# Designing a nanobody against FliL

Our target was the bacterial flagellar protein FliL: MSETTLPKNTKRRAKWVWILLILIAAGAGGGFYGWKYYQHQESLAESKPVPPPMPVFMPLDTFTVNLISDGEDADRVLYIGLTLRLPDEATRKRMNDYLPEMRSRLLMLLSRQHAATLASEHGKTQLMTDIKAVLMPPIAPGQPKQIVSDVLFTAFILR

Our starting nanobody was this: QVQLVETGGGLVQAGGSLRLSCAASGRSISSYAIAWFRQAPGTEREFVALIAWQGRTKYADSVKGRFVISRDNDKNMAYLQMNSLKSEDTAIYYCGALLGFSLDGPYDPDDVDYWGQGTQVTVSS

Backbone model:
Amino acid sequence: MSETTLPKNTKRRAKWVWILLILIAAGAGGGFYGWKYYQHQESLAESKPVPPPMPVFMPLDTFTVNLISDGEDADRVLYIGLTLRLPDEATRKRMNDYLPEMRSRLLMLLSRQHAATLASEHGKTQLMTDIKAVLMPPIAPGQPKQIVSDVLFTAFILR
Amino acid sequence: QVQLVETGGGLVQAGGSLRLSCAASGRSISSYAIAWFRQAPGTEREFVALIAWQGRTKYADSVKGRFVISRDNDKNMAYLQMNSLKSEDTAIYYCGALLGFSLDGPYDPDDVDYWGQGTQVTVSS
Repeated sequence: MSETTLPKNTKRRAKWVWILLILIAAGAGGGFYGWKYYQHQESLAESKPVPPPMPVFMPLDTFTVNLISDGEDADRVLYIGLTLRLPDEATRKRMNDYLPEMRSRLLMLLSRQHAATLASEHGKTQLMTDIKAVLMPPIAPGQPKQIVSDVLFTAFILR
Repeated sequence: QVQLVETGGGLVQAGGSLRLSCAASGRSISSYAIAWFRQAPGTEREFVALIAWQGRTKYADSVKGRFVISRDNDKNMAYLQMNSLKSEDTAIYYCGALLGFSLDGPYDPDDVDYWGQGTQVTVSS
């Protein structure tokens, strides 16, 4: 199949074809990702699987931390309460057995926060992500990671 | 700054239902907890319900099981569905936005950062 023409009409048609192909590829990529996501959810349901384990909740004692003052000596204190959603009881027991390390990781993270950032939606969402991240590393080499499914605030007060 | 406007109040028979709306403007409510308070004549503002930005809820004992708080951040709205209304539910209902919250303690009206103007709910026998 040889190339047929190079006229300006071909370039103009090729321009519109390229634009359509880019849009189709972007739509197909987004549609494929969304279809794969839906198919993942549907295949879990259609495969008649064992229902997912009931989520396990782990409430933590509250934290009171002094936040970093970026301004002129504004001392802000964060009073924060967390409940962790965990995938299974084994994870909860492991985290509870090593609660001082879990709390130490959280205190270090919270102490680096800025009050202005935490007042925003983005800052709260980022804090949730960071909480999951600092709790995830194994307690010791060869031990499992601590997967935290969700972080639920039970208190969040900036004073 | 957040501006809040309540709508949906009115007169309803005991046992009836009413849905209050809280429309926010100025800023998105996605980073605020939204609470409803009420005030009957001669009383202090009383906590009714709260919904945190993550969707966790808290209700006063007097309204548990009858009232449902919800939010729609895309529309910048919060709602209070009031079912099985009683004459003691008669009050001016206020919507409030809070930068902070606690699910474990009672709420003081002073904890609210922004208030709406209120809407009257009257439950007739």

The site combined a target strand, Val151 to Ile157, with a helical patch bearing Glu121 and Lys124. The binder's CDR1 met the helix, CDR3 lay along the strand, and CDR2 touched both. Numbering runs sequentially along each chain, not by an antibody scheme.

Every structure and outcome here was computed, not measured. Each round was compared with the reference, the best design up to that point.

## 1. Asp104 to Glu

A note on Asp104 to Glu: it left predicted affinity about where it was. Neither acid held a steady target contact from this CDR3 position, so the extra methylene apparently had nothing to reach. The reference stayed.

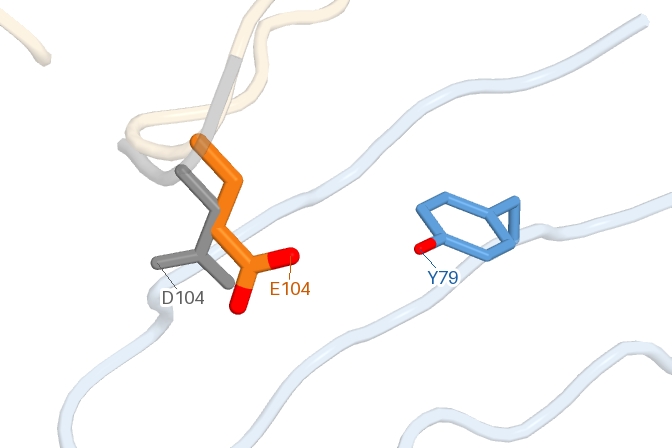
Asp104 to Glu near target Tyr79, with the old side chain gray, the new one orange and target residues blue. These views use one predicted model apiece and draw its polar contacts as dashes; a bond that most other predictions lack is treated as absent in the text.

## 2. Phe101 to Pro

We tried Phe101 to Pro, and modelled binding dropped sharply. In CDR3, phenylalanine had packed against target Phe153, Thr154 and Phe156, and its backbone had hydrogen-bonded to that of Phe156. The variant could not be placed reliably. Proline has neither an aromatic ring nor a backbone NH, so it probably compromised both roles.

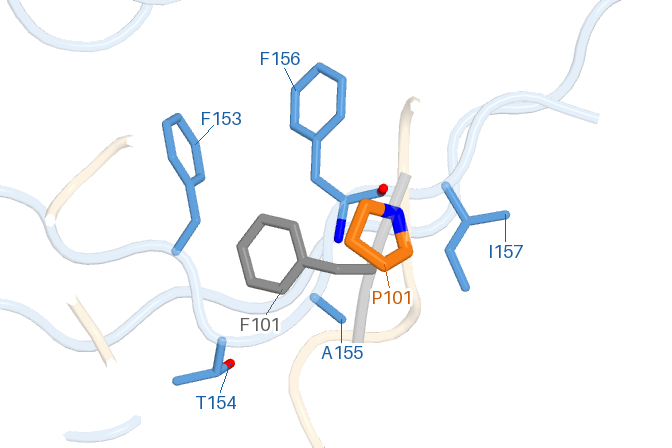
Phe101 to Pro, laid onto the earlier pose, beside target residues Phe153 through Ile157.

## 3. Ser30 to Tyr

With Ser30 changed to Tyr, binding was predicted to be poorer. This CDR1 serine had touched and hydrogen-bonded to target Glu121. Tyrosine gave no dependable pose, so its contacts could not tell us why, and the reference stood.

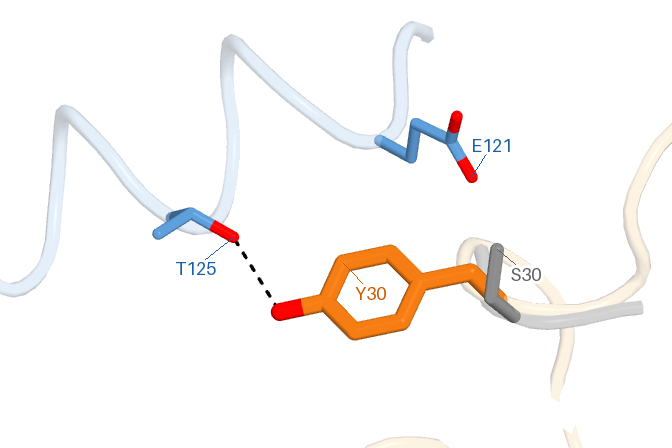
Ser30 to Tyr beside target Glu121 and Thr125.

## 4. Ser30 to Trp

I'd call Ser30 to Trp neutral for predicted binding. Tryptophan gave up the hydrogen bond but rested against target Glu121, Lys124 and Thr125, and that broader contact may have compensated. Bulk alone, then, could not explain the tyrosine result. We kept serine.

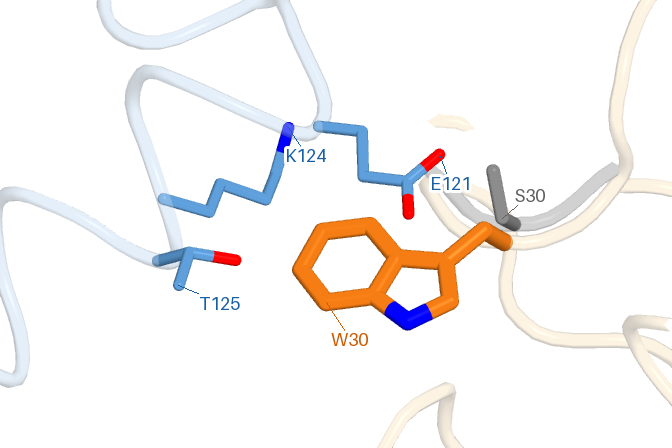
Ser30 to Trp beside target Glu121, Lys124 and Thr125.

## 5. Gln54 to Arg

According to the structural model, Gln54 to Arg greatly decreased binding. From CDR2, glutamine had hydrogen-bonded to the backbone of target Val151 and Phe153, and leaned on Phe153. Arginine left the pose uncertain. An amide can both donate and accept hydrogen bonds, which plausibly suited this strand better than a longer, charged donor.

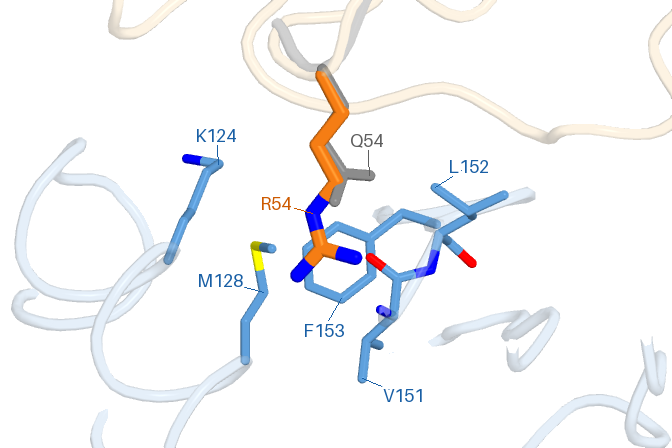
Gln54 to Arg, laid onto the earlier pose, among target Lys124, Met128 and Val151 through Phe153.

## 6. Ser102 to Asn and Tyr107 to Val

Next, Ser102 to Asn with Tyr107 to Val: the pair improved predicted affinity. Serine had only grazed target Thr154, Ala155 and Ile157, whereas asparagine settled against Ala155. Position 107, also in CDR3, had no steady target contact before or after. The closer fit may have helped, but this round could not divide the credit. Both substitutions entered the reference.

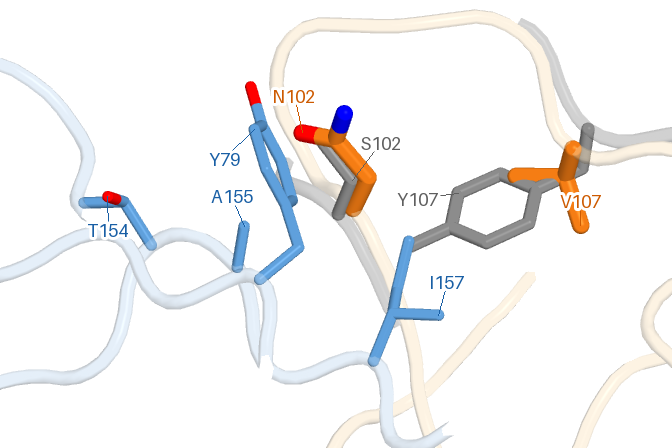
Ser102 to Asn and Tyr107 to Val, with target Tyr79, Thr154, Ala155 and Ile157.

## 7. Phe101 to Trp

We tried Phe101 to Trp, and binding fell steeply in the model. Phenylalanine had held its backbone bond and its packing against target Phe153 and Phe156, but tryptophan found no convincing pose. Being aromatic was apparently not enough; the larger ring may have fitted poorly.

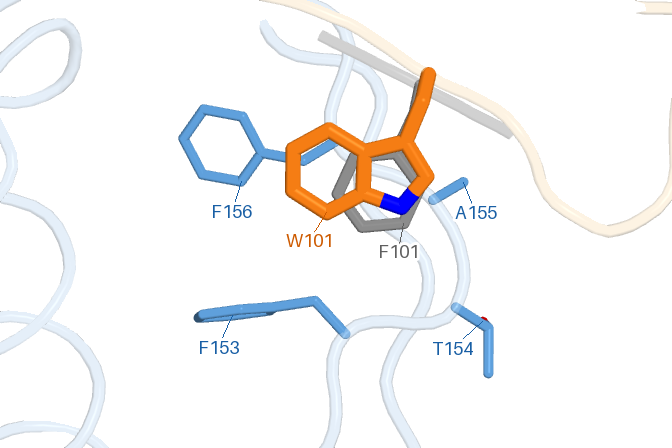
Phe101 to Trp beside target residues Phe153 through Phe156.

## 8. Pro106 to Asp

With Pro106 changed to Asp, expected binding was comparable. Neither residue engaged the target steadily, and this part of CDR3 seemed to tolerate both added charge and a freer backbone. Proline stayed.

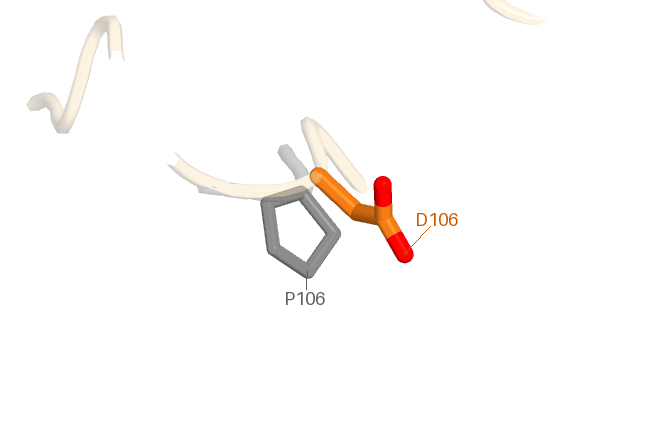
Pro106 to Asp, with no target residue close enough to draw.

## 9. Ser31 to Asp

I'd call Ser31 to Asp a heavy loss for predicted binding. This CDR1 serine had rested against target Glu121, and with aspartate the pose became unreliable. Repulsion between two neighbouring carboxylates was the likely cause.

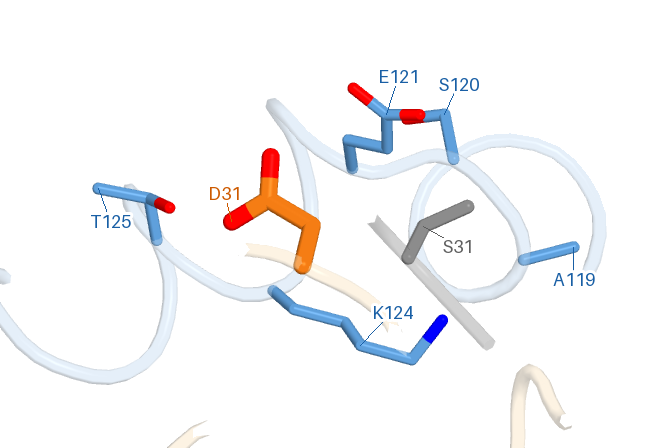
Ser31 to Asp beside target Ala119, Ser120, Glu121, Lys124 and Thr125.

## 10. Gly100 to Ile and Leu103 to Met

According to the structural model, Gly100 to Ile with Leu103 to Met greatly decreased binding. In CDR3, glycine had brushed target Phe156 and Ile157, while leucine had packed on Thr154 and shared a backbone hydrogen bond with it. No trustworthy pose remained. Isoleucine may have crowded the loop, or methionine may have fitted less well; the pair left that open.

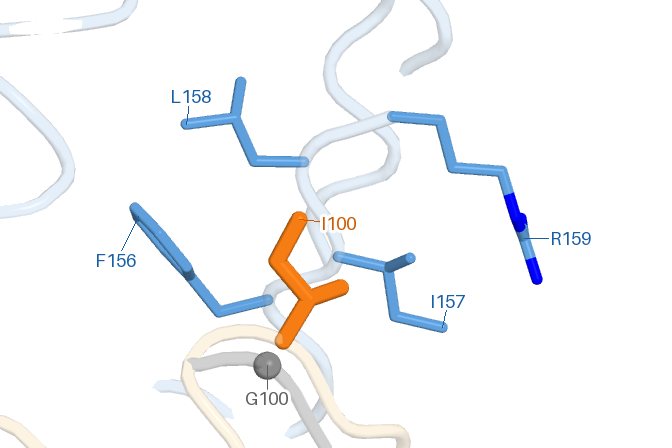
Gly100 to Ile, laid onto the earlier pose, beside target Phe156, Ile157, Leu158 and Arg159.

## 11. Gln54 to Leu and Phe101 to Glu

A note on Gln54 to Leu with Phe101 to Glu: predicted affinity weakened severely. The pose was no longer clear. Leucine's side chain could not replace glutamine's hydrogen bonds to the target backbone, and glutamate put a charge where a ring had met target Phe153 and Phe156. Either might have been enough.

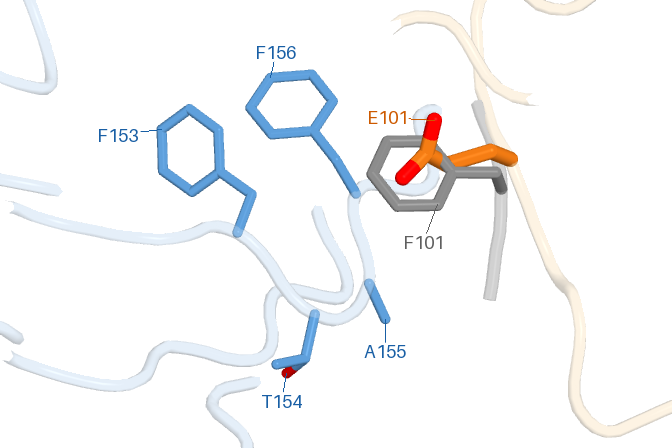
Phe101 to Glu beside target residues Phe153 through Phe156.

## 12. Gln54 to Glu and Leu103 to Ser

We tried Gln54 to Glu with Leu103 to Ser, and modelled binding plunged. The variant had no reliable placement. Glutamate kept glutamine's shape but lacked its donor for the backbone of target Val151 and Phe153, and serine offered little to pack against target Thr154. Both were plausible costs, though neither was isolated.

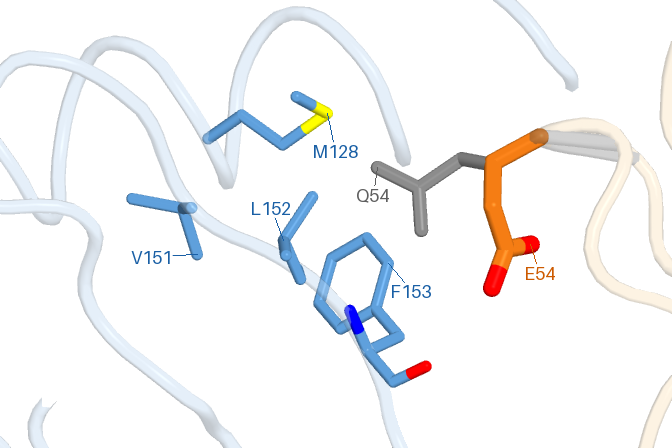
Gln54 to Glu, laid onto the earlier pose, beside target Met128 and Val151 through Phe153.

## 13. Ala52 to Thr

With Ala52 changed to Thr, binding was predicted to be better. Neither residue made a steady target contact, so the contacts did not explain the gain. Threonine may have steadied CDR2 just before binder Trp53 and Gln54. It joined the reference.

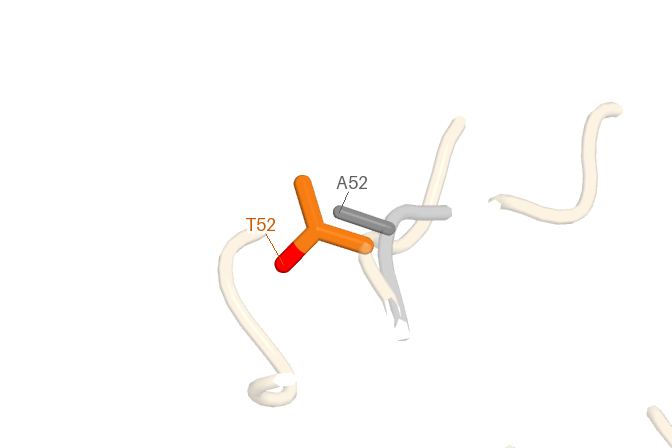
Ala52 to Thr, with no target residue close enough to draw.

## 14. Ser30 to Ala and Asn102 to Ser

I'd call Ser30 to Ala with Asn102 to Ser a loss for predicted binding. Alanine still touched target Glu121 but lost the hydrogen bond. At 102, packing on target Ala155 gave way to glancing contact with Thr154 and Ala155. Either loss could have contributed, and the reference stood.

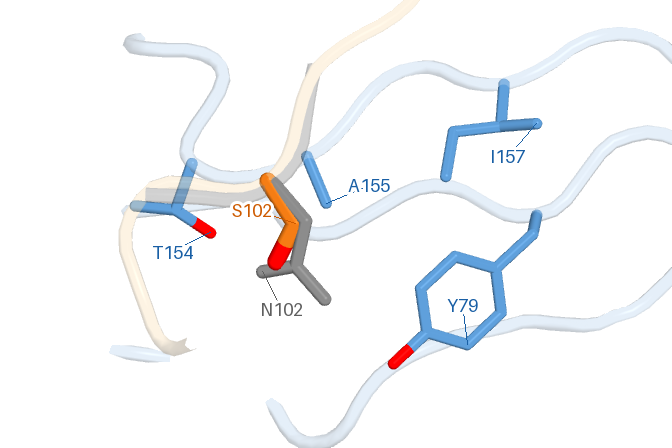
Asn102 to Ser with target Tyr79, Thr154, Ala155 and Ile157.

## 15. Phe101 to Trp

According to the structural model, Phe101 to Trp decreased binding in the Thr52 reference too, though less drastically than in round 7. This time there was a pose to inspect. Tryptophan kept the backbone bond and packing with target Phe156, but lost Phe153, Thr154 and Ala155. Binder Trp53 also left target Phe156 and picked up Met128. The larger ring seemed to disturb the whole aromatic cluster, and phenylalanine stayed.

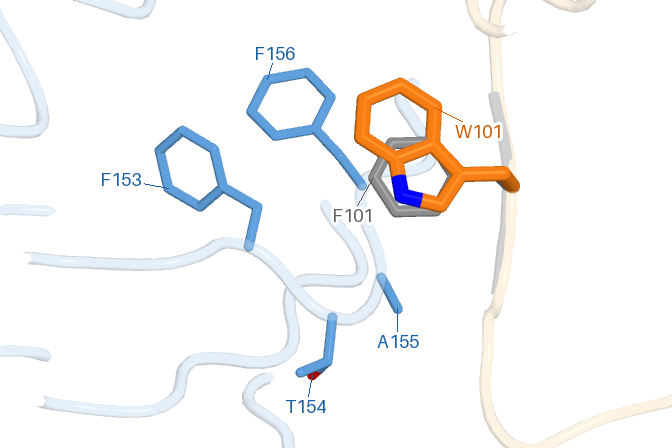
Phe101 to Trp, with the old binder laid onto the new pose, beside target Phe153 through Phe156.

## 16. Arg56 to Leu

Now Arg56 to Leu: it improved predicted affinity. From CDR2, arginine had only skimmed target Leu152, Phe153 and Thr154, whereas leucine packed against Leu152. A compact hydrophobic side chain probably suited that nonpolar neighbour better than a flexible, charged one. Leu56 was carried forward.

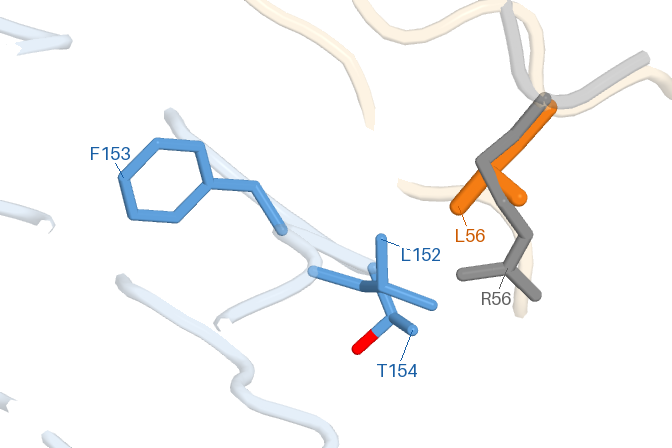
Arg56 to Leu beside target Leu152, Phe153 and Thr154.

## 17. Thr52 to Ala and Asn102 to Ser

We tried Thr52 to Ala with Asn102 to Ser, and modelled binding dropped. Position 52 still had no steady target contact. Serine traded asparagine's packing on target Ala155 for faint touches to Tyr79, Thr154, Ala155 and Ile157, and binder Phe101 lost its packing on target Phe156. This agreed with the earlier gains without separating the two reversions, and neither was kept.

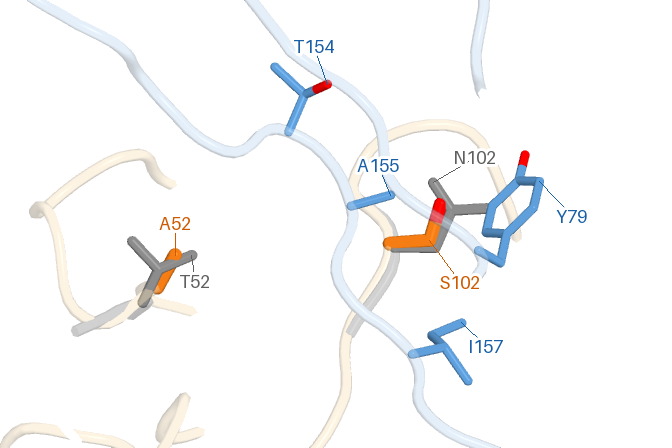
Asn102 to Ser and Thr52 to Ala, with target Tyr79, Thr154, Ala155 and Ile157.

## 18. Ser31 to Arg

With Ser31 changed to Arg, expected binding was comparable. Arginine gave up serine's contact with target Glu121, formed no salt bridge, and merely brushed Ala119. That tolerance suggested aspartate's problem had been its negative charge. The reference stayed.

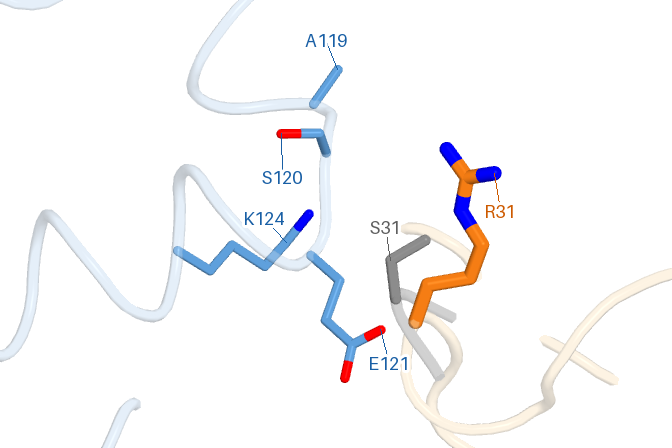
Ser31 to Arg beside target Ala119, Ser120, Glu121 and Lys124.

## What FliL asked of a binder

The best design, from round 16, carried Thr52, Leu56, Asn102 and Val107: QVQLVETGGGLVQAGGSLRLSCAASGRSISSYAIAWFRQAPGTEREFVALITWQGLTKYADSVKGRFVISRDNDKNMAYLQMNSLKSEDTAIYYCGALLGFNLDGPVDPDDVDYWGQGTQVTVSS

Its predicted binding was far better than the starting nanobody's, with moderate confidence in the modelled interface.

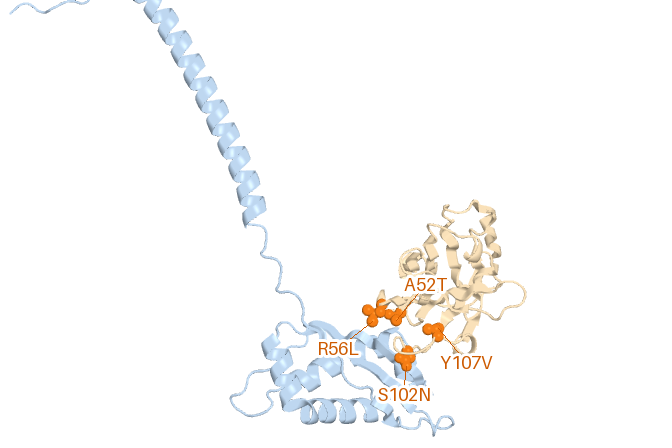
The final complex, with the target pale blue, the binder pale orange and side chains that differ from the start as orange spheres.

The predictions favored a binder that gripped the target strand through both backbone bonds and close packing. Binder Phe101 and Leu103 bonded backbone to backbone with target Phe156 and Thr154, while Gln54's neutral amide engaged the backbone of Val151 and Phe153. Phenylalanine was the preferred size at 101, sharing target Phe153 and Phe156 with binder Trp53, which also reached Lys124 and was never varied.

Around that core, they favored hydrophobic Leu56 against target Leu152, and Thr52 for reasons the contacts left unclear. Asn102 against target Ala155 looked useful but was never tested alone. Beside target Glu121, serines served at binder positions 30 and 31, with Trp30 or Arg31 tolerated. The substitutions at 104 and 106 mattered little.

They disfavored proline or tryptophan at 101, arginine at 54, tyrosine at 30 and aspartate at 31. Other replacements at 54 and 101, and those at 100 and 103, fared badly only as members of pairs, so the caution there was less specific.